Q: How does a binder grip a helical surface crowded with arginine and lysine, with acidic and nonpolar side chains scattered among them? That is the problem on ribosome-associated translation inhibitor RaiA.

The target sequence is: MHVDIKTKGIELTEAIRSAVEQRLAKLESELERFGTAVSLEAVVGKTTEHHNKGPFFRAELRVGLPGKFVYAEAEDEDLYVAIREAKDRARRQILDYKSKFDDQTRVTNNQSSLELLHDQETHSEEF

The 69-residue starting minibinder is: MNLTEEEAQEITNRIENTVDDVKFGEGGLSEEEKRENLEEVRATLRELERMGYLTNALRAIYKEVEELL

Predicted complex (target, then binder):
């Protein structure tokens, strides 16, 4: 899976691309267990809302999961602080999504053993 | 001792990842393990501060570590 990185009002330099990729690498790896239909897009750039205070940066993360879309955003005077904050906010929503998987697994495990064996042929994941 | 930019970035990545693991429960850390990891990060941040390598990103995570401890 590739992180799709876009910029707004700044140039996508090698330094920015590398810094975003490094910060999202662990999240990207974590998402792969939810299947092949997952996606991760980052939009980073300057905001126009704080002209009087000098440069202000915004980071947006858009995460596509099976049956769920996660959107998170943050702003800060430092681009990389904004990226980390947006990542934190996205991860909290993904943890809620993961908890829902765990609850469904518990309910499934209360069903017959035959249905449990059938789950091995679906995309249900073991932790 | 002087760190290269690459070495400083690597240390920054390790600090951020360690704090993320504490915050988001990866690996099923015990409360004692969480505290030990945060104390180690704080010690590393204090050393970086002494050396003059604290960036704005590291200052932000330093405040976060102190709040979590």
């Amino acid at each position: 899976m590739h992180v799709d990185i876009k910029t707004k009002g700044i140039e996508l330099t090698e330094a920015i691309r590398s810094a975003v990729e490094q910060r999202l690498a662990k999240l990207e790896s974590e998402l792969e267990r939810f299947g092949t239909a997952v996606s991760l897009e980052a939009v980073v750039g300057k905001t126009t809302e704080h002209h009087n205070k000098g440069p202000f940066f915004r980071a947006e993360l858009r995460v596509g999961l099976p049956g769920k879309f996660v959107y998170a955003e943050a702003e800060d005077e430092d681009l990389y602080v904004a990226i980390r904050e947006a990542k934190d906010r996205a991860r909290r929503q993904i943890l809620d999504y993961k908890s829902k998987f765990d609850d469904q697994t518990r309910v499934t495990n209360n069903q017959s053993s035959l249905e449990l064996l059938h789950d091995q042929e679906t995309h249900s994941e073991e932790f | 001792m002087n760190l290269t930019e690459e070495e400083a970035q690597e240390i920054t990545n390790r600090i951020e990842n360690t704090v993320d693991d504490v915050k988001f429960g990866e690996g099923g850390l015990s409360e004692e393990e969480k505290r030990e990891n945060l104390e180690e990060v704080r010690a590393t941040l204090r050393e970086l501060e002494r050396m003059g390598y604290l960036t704005n990103a590291l200052r932000a995570i330093y405040k976060e570590v102190e709040e979590l401890l």

A: It has to accommodate both the charges and the hydrocarbon stems that carry them. All structures and outcomes here are computed predictions, not experimental measurements. Each candidate mutates the binder and is compared with the working design, which it replaces only if it fares better.

Q: What does alanine 57 to phenylalanine do? In helix 3, the alanine only grazes target Asp78 and Val81.

A: It is predicted to strengthen binding and enters the working design. The ring rests against target Arg23, Tyr80, Val81 and Arg84, probably filling space that alanine leaves empty. Binder Glu16 also gains salt bridges to target Arg84 and Lys87.

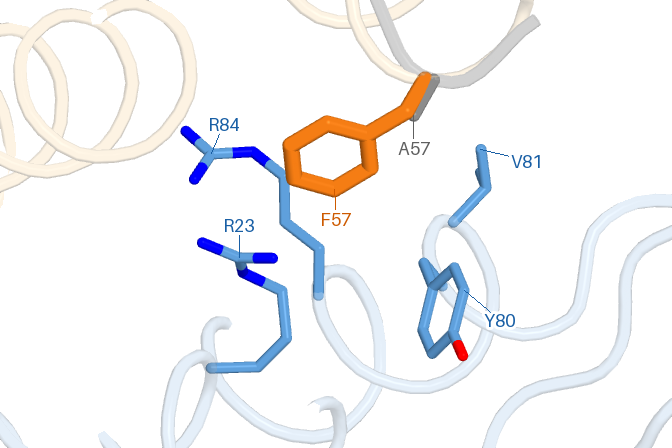
Alanine 57 (gray, old) to phenylalanine (orange, new), with target Arg23, Tyr80, Val81 and Arg84 (blue). Dashes in these pictures mark polar contacts in a single prediction; a bond that most other predictions lack is treated as absent in the text.

Q: And lysine 23 to glutamine, in helix 1? The lysine pairs with target Asp88 but sits near Arg84 and Arg92.

A: This is expected to hurt. Glutamine only brushes target Arg84 and Leu95, and binder Phe24 and Phe57 lose some packing. The salt bridge apparently outweighs the nearby repulsion.

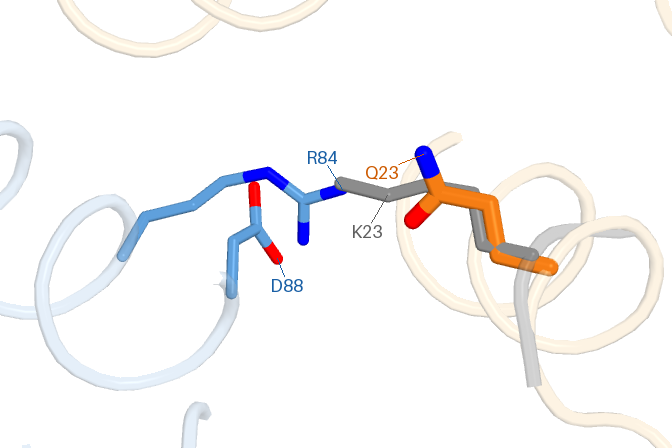
Lysine 23 to glutamine near target Arg84 and Asp88, with the old binder overlaid on the new pose.

Q: Binder Glu64, in helix 3, forms a salt bridge with target Arg84, close to Asp88. What about glutamate 64 to tyrosine?

A: It is predicted to be strongly deleterious. No reliable binding arrangement emerges, perhaps because a bulky neutral ring replaces a charge partner.

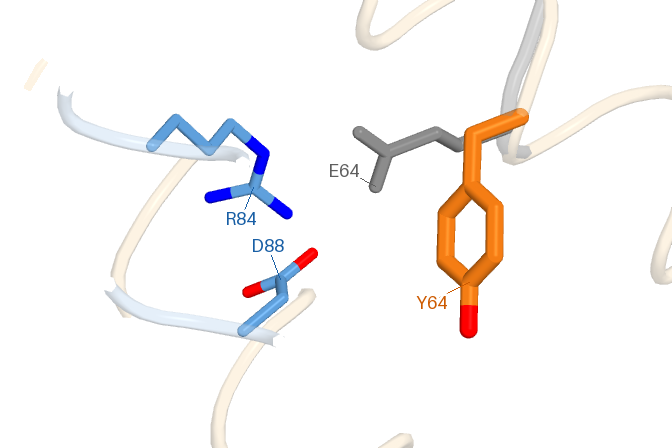
Glutamate 64 to tyrosine, overlaid on the earlier pose, with target Arg84 and Asp88.

Q: Suppose helix 1 takes both asparagine 13 to threonine and phenylalanine 24 to methionine? The asparagine hydrogen-bonds to target Arg23, and the ring lies against target Asp88, Arg91, Arg92 and Leu95.

A: That candidate is predicted to bind more weakly. Threonine hydrogen-bonds to target Gln22 and Arg23, but methionine misses Leu95, and several salt bridges disappear elsewhere. This pair alone cannot assign the blame.

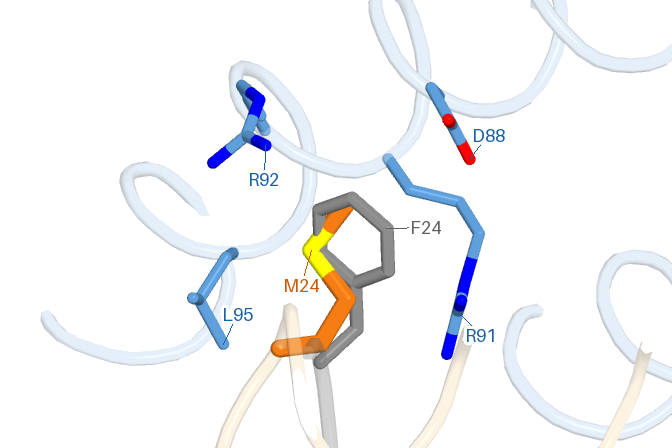
Phenylalanine 24 to methionine, with target Asp88, Arg91, Arg92 and Leu95.

Q: How does glutamate 16 to arginine fare? This helix 1 glutamate pairs with target Arg23, Arg84 and Lys87.

A: It is expected to hurt badly. The binder cannot be placed with confidence, plausibly because a positive charge now faces a positive cluster.

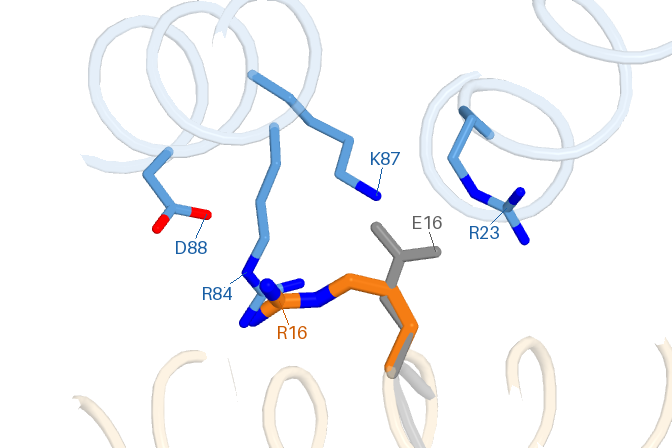
Glutamate 16 to arginine, overlaid on the earlier pose, with target Arg23, Arg84 and Lys87.

Q: What about phenylalanine 57 to lysine, where the ring meets target Arg23, Tyr80, Val81 and Arg84?

A: This is expected to be a much weaker binder, and its placement is uncertain. Lysine probably sacrifices the ring's packing while bringing positive charge toward the arginines.

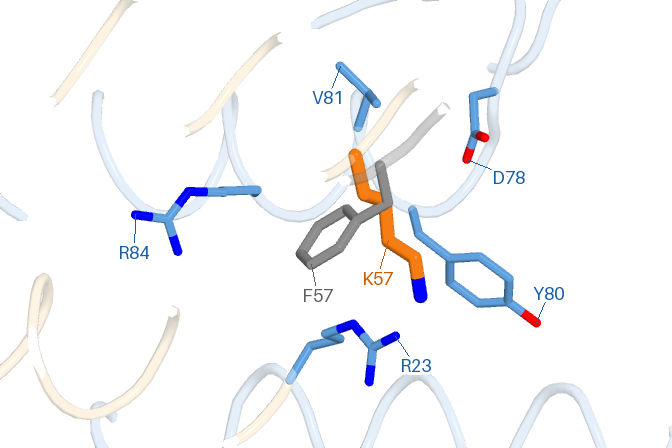
Phenylalanine 57 to lysine, with target Arg23, Tyr80, Val81 and Arg84.

Q: And phenylalanine 24 to methionine alone, replacing the ring against target Asp88, Arg91, Arg92 and Leu95?

A: It is predicted to weaken binding greatly. Methionine retains only Arg91 and Leu95, suggesting that a broad ring covers this patch better. The earlier pair suffers less, so threonine at binder position 13 may partly compensate there.

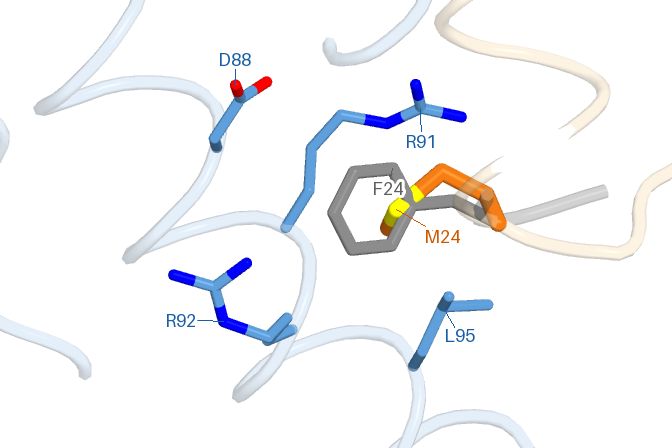
Phenylalanine 24 to methionine, beside target Asp88, Arg91, Arg92 and Leu95.

Q: What happens with glutamate 16 to tryptophan, at the salt bridges to target Arg23, Arg84 and Lys87?

A: The mutation is predicted to be highly deleterious, leaving no dependable pose. Taken with the arginine result, this suggests that the position needs its negative charge.

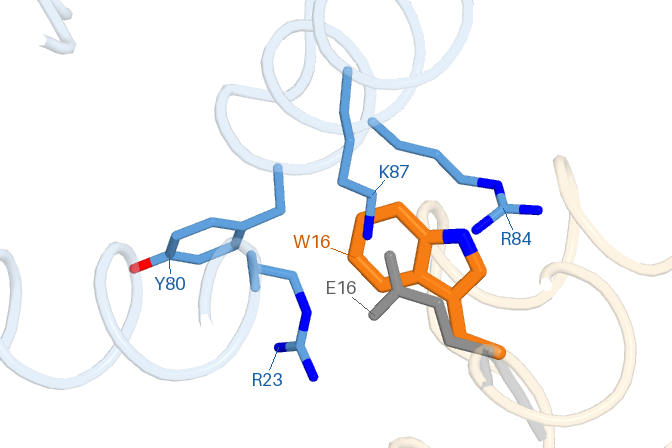
Glutamate 16 to tryptophan, overlaid on the earlier pose, with target Arg23, Tyr80, Arg84 and Lys87.

Q: In helix 3, binder Asn56 makes only glancing contact with target Asp78 and Val81. What does asparagine 56 to proline do?

A: It is expected to help, and joins the working design. Proline nestles against target Asp78. Its rigid ring may also steady the local backbone, as proline can near the start of a helix.

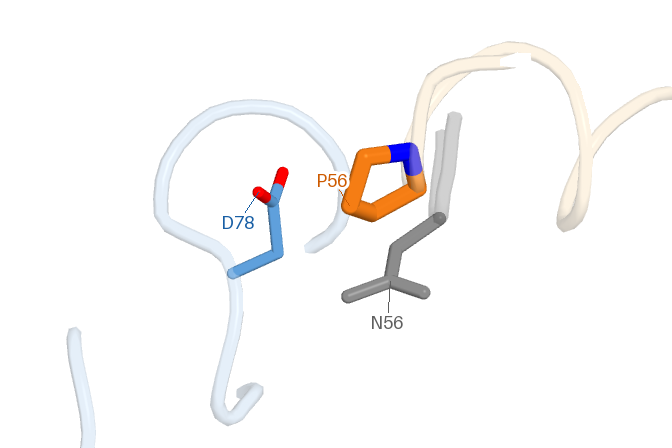
Asparagine 56 to proline, with target Asp78.

Q: How about phenylalanine 24 to leucine with glutamate 26 to aspartate? The ring covers target Asp88, Arg91, Arg92 and Leu95, while the glutamate, in a loop, pairs with target Lys98.

A: This candidate is predicted to bind far more weakly. Leucine keeps only Arg91 and Leu95, and aspartate finds no lasting partner. Both may lack reach, though their effects are not separated.

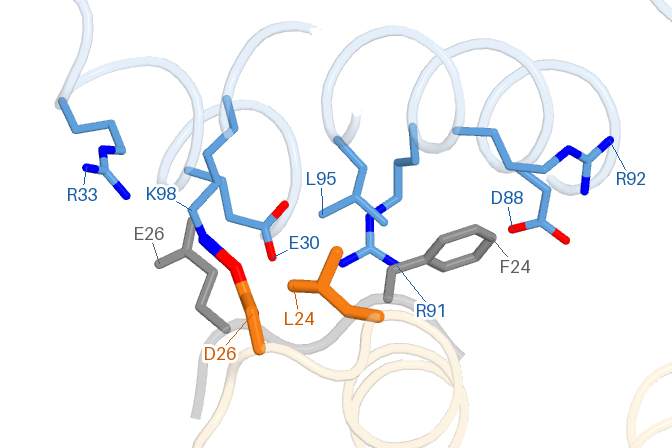
Phenylalanine 24 to leucine and glutamate 26 to aspartate, with target Asp88, Arg91, Arg92, Leu95 and Lys98.

Q: And aspartate 20 to glycine, in helix 1? The aspartate forms salt bridges with target Arg84, Lys87 and Arg91, near Asp88.

A: It is expected to hurt severely. Glycine scarcely reaches Arg91, the binder shifts, and its Glu16 loses the bridge to target Arg84. The aspartate likely anchors the helix, which glycine may also loosen.

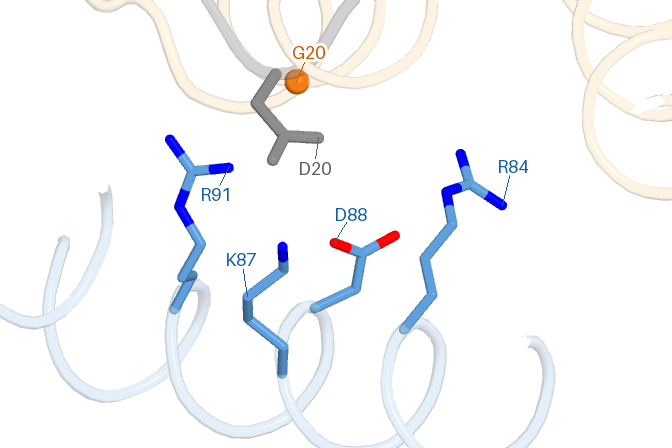
Aspartate 20 to glycine, with target Arg84, Lys87, Asp88 and Arg91.

Q: With binder Pro56 present, what does glutamate 64 to tyrosine do? The glutamate still pairs with target Arg84.

A: Again it is predicted to be strongly deleterious, with no trustworthy pose. Losing the salt bridge remains a plausible cause.

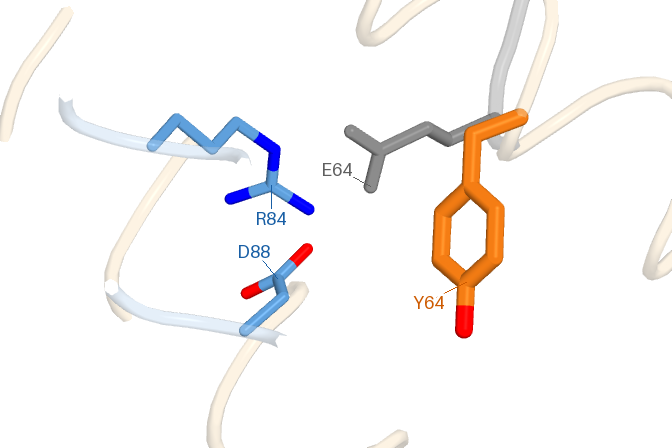
Glutamate 64 to tyrosine, with target Arg84 and Asp88.

Q: What of glutamate 64 to glutamine, at that same bridge to target Arg84, near Asp88?

A: It is predicted to weaken binding. Glutamine hydrogen-bonds to both residues, but that apparently cannot replace the charged pairing, even with the repulsion from Asp88 gone.

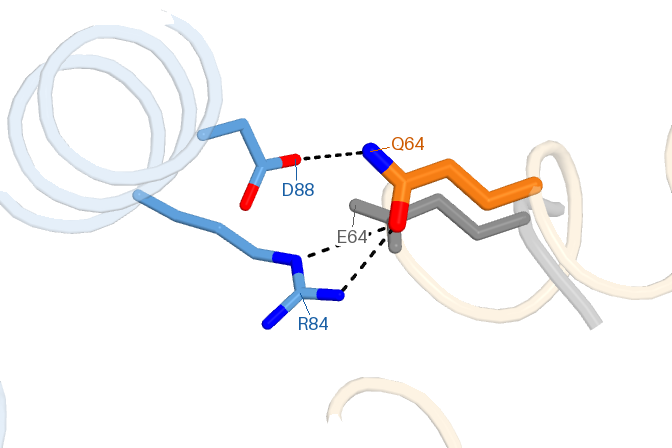
Glutamate 64 to glutamine, with target Arg84 and Asp88.

Q: Suppose glutamine 9 to alanine comes with glutamate 26 to methionine? The helix 1 glutamine hydrogen-bonds to target Gln22, and the loop glutamate pairs with target Lys98.

A: This candidate is predicted to bind more tightly and becomes the working design. Alanine hardly meets Gln22, while methionine settles against target Glu30 and Arg91. The new packing may outweigh the lost polar contacts, but neither mutation can be credited alone.

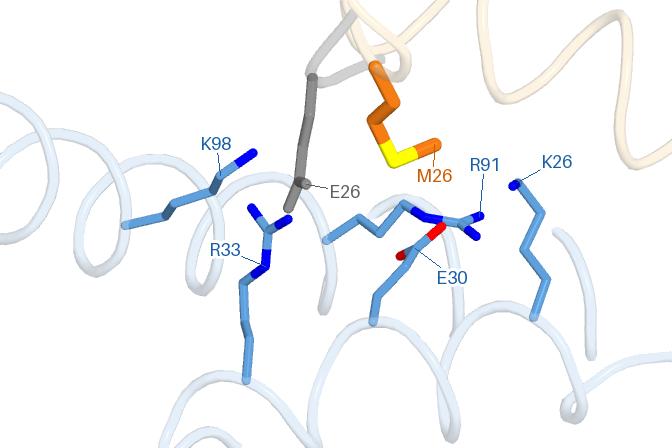
Glutamate 26 to methionine, with target Glu30, Arg91 and Lys98.

Q: How does asparagine 13 to aspartate fare, given the asparagine's hydrogen bond to target Arg23?

A: It is expected to give a weaker binder. Aspartate forms a salt bridge with Arg23, so the contacts do not explain the result.

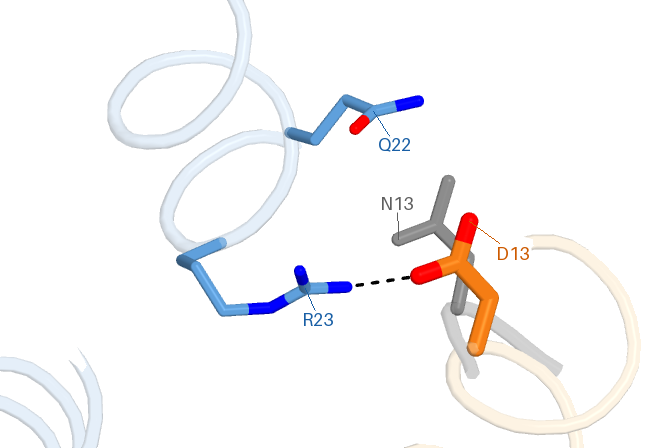
Asparagine 13 to aspartate, with target Gln22 and Arg23.

Q: And lysine 23 to asparagine, where the lysine pairs with target Asp88?

A: That is predicted to weaken binding sharply. Asparagine just skims target Arg84, and binder Met26 loses its packing. As with glutamine, the missing salt bridge is a likely cause.

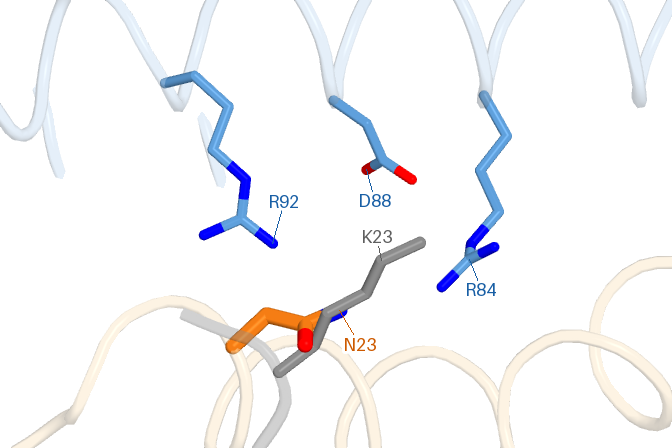
Lysine 23 to asparagine, with target Arg84, Asp88 and Arg92.

Q: What about glutamate 64 to aspartate, at the bridge to target Arg84?

A: It is predicted to be deleterious. Aspartate keeps that bridge, but binder Glu16 loses its own to Arg84. A shorter acid may make the arginine harder to share.

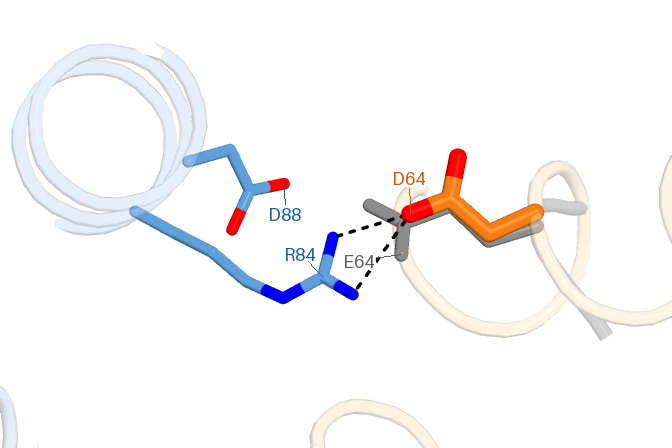
Glutamate 64 to aspartate, with target Arg84 and Asp88.

Q: Which design comes out best overall?

A: The one combining alanine 57 to phenylalanine, asparagine 56 to proline, glutamine 9 to alanine and glutamate 26 to methionine. It is predicted to bind far more tightly than the start, with a confidently modelled interface.

Its sequence is: MNLTEEEAAEITNRIENTVDDVKFGMGGLSEEEKRENLEEVRATLRELERMGYLTPFLRAIYKEVEELL

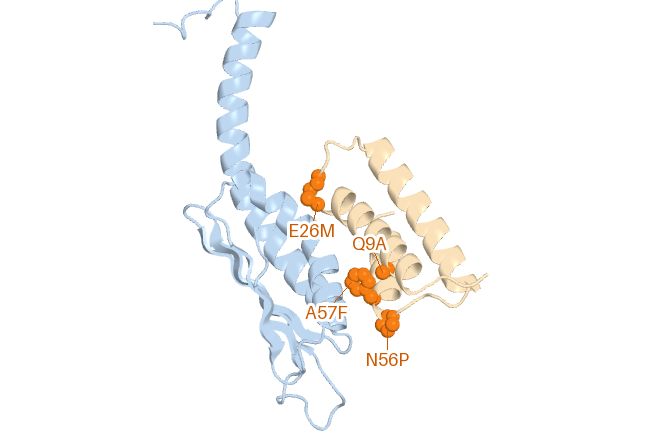
The final complex, with the target pale blue, the binder pale orange and the mutated side chains as orange spheres.

Q: So what does this target want from a binder?

A: The predictions favor acids at binder positions 16, 20 and 64, all engaging target Arg84, with glutamate preferred at 64. They also favor lysine at binder position 23, opposite target Asp88. For packing, they favor phenylalanine at binder positions 24 and 57, against arginine stems and their nonpolar neighbors, supported by Pro56 and by Met26 together with Ala9.

They argue against removing those charges, shortening binder Glu64, or replacing the rings with nonaromatic side chains. Nor does an extra acid automatically suit this basic surface: at binder position 13, neutral asparagine is favored over aspartate.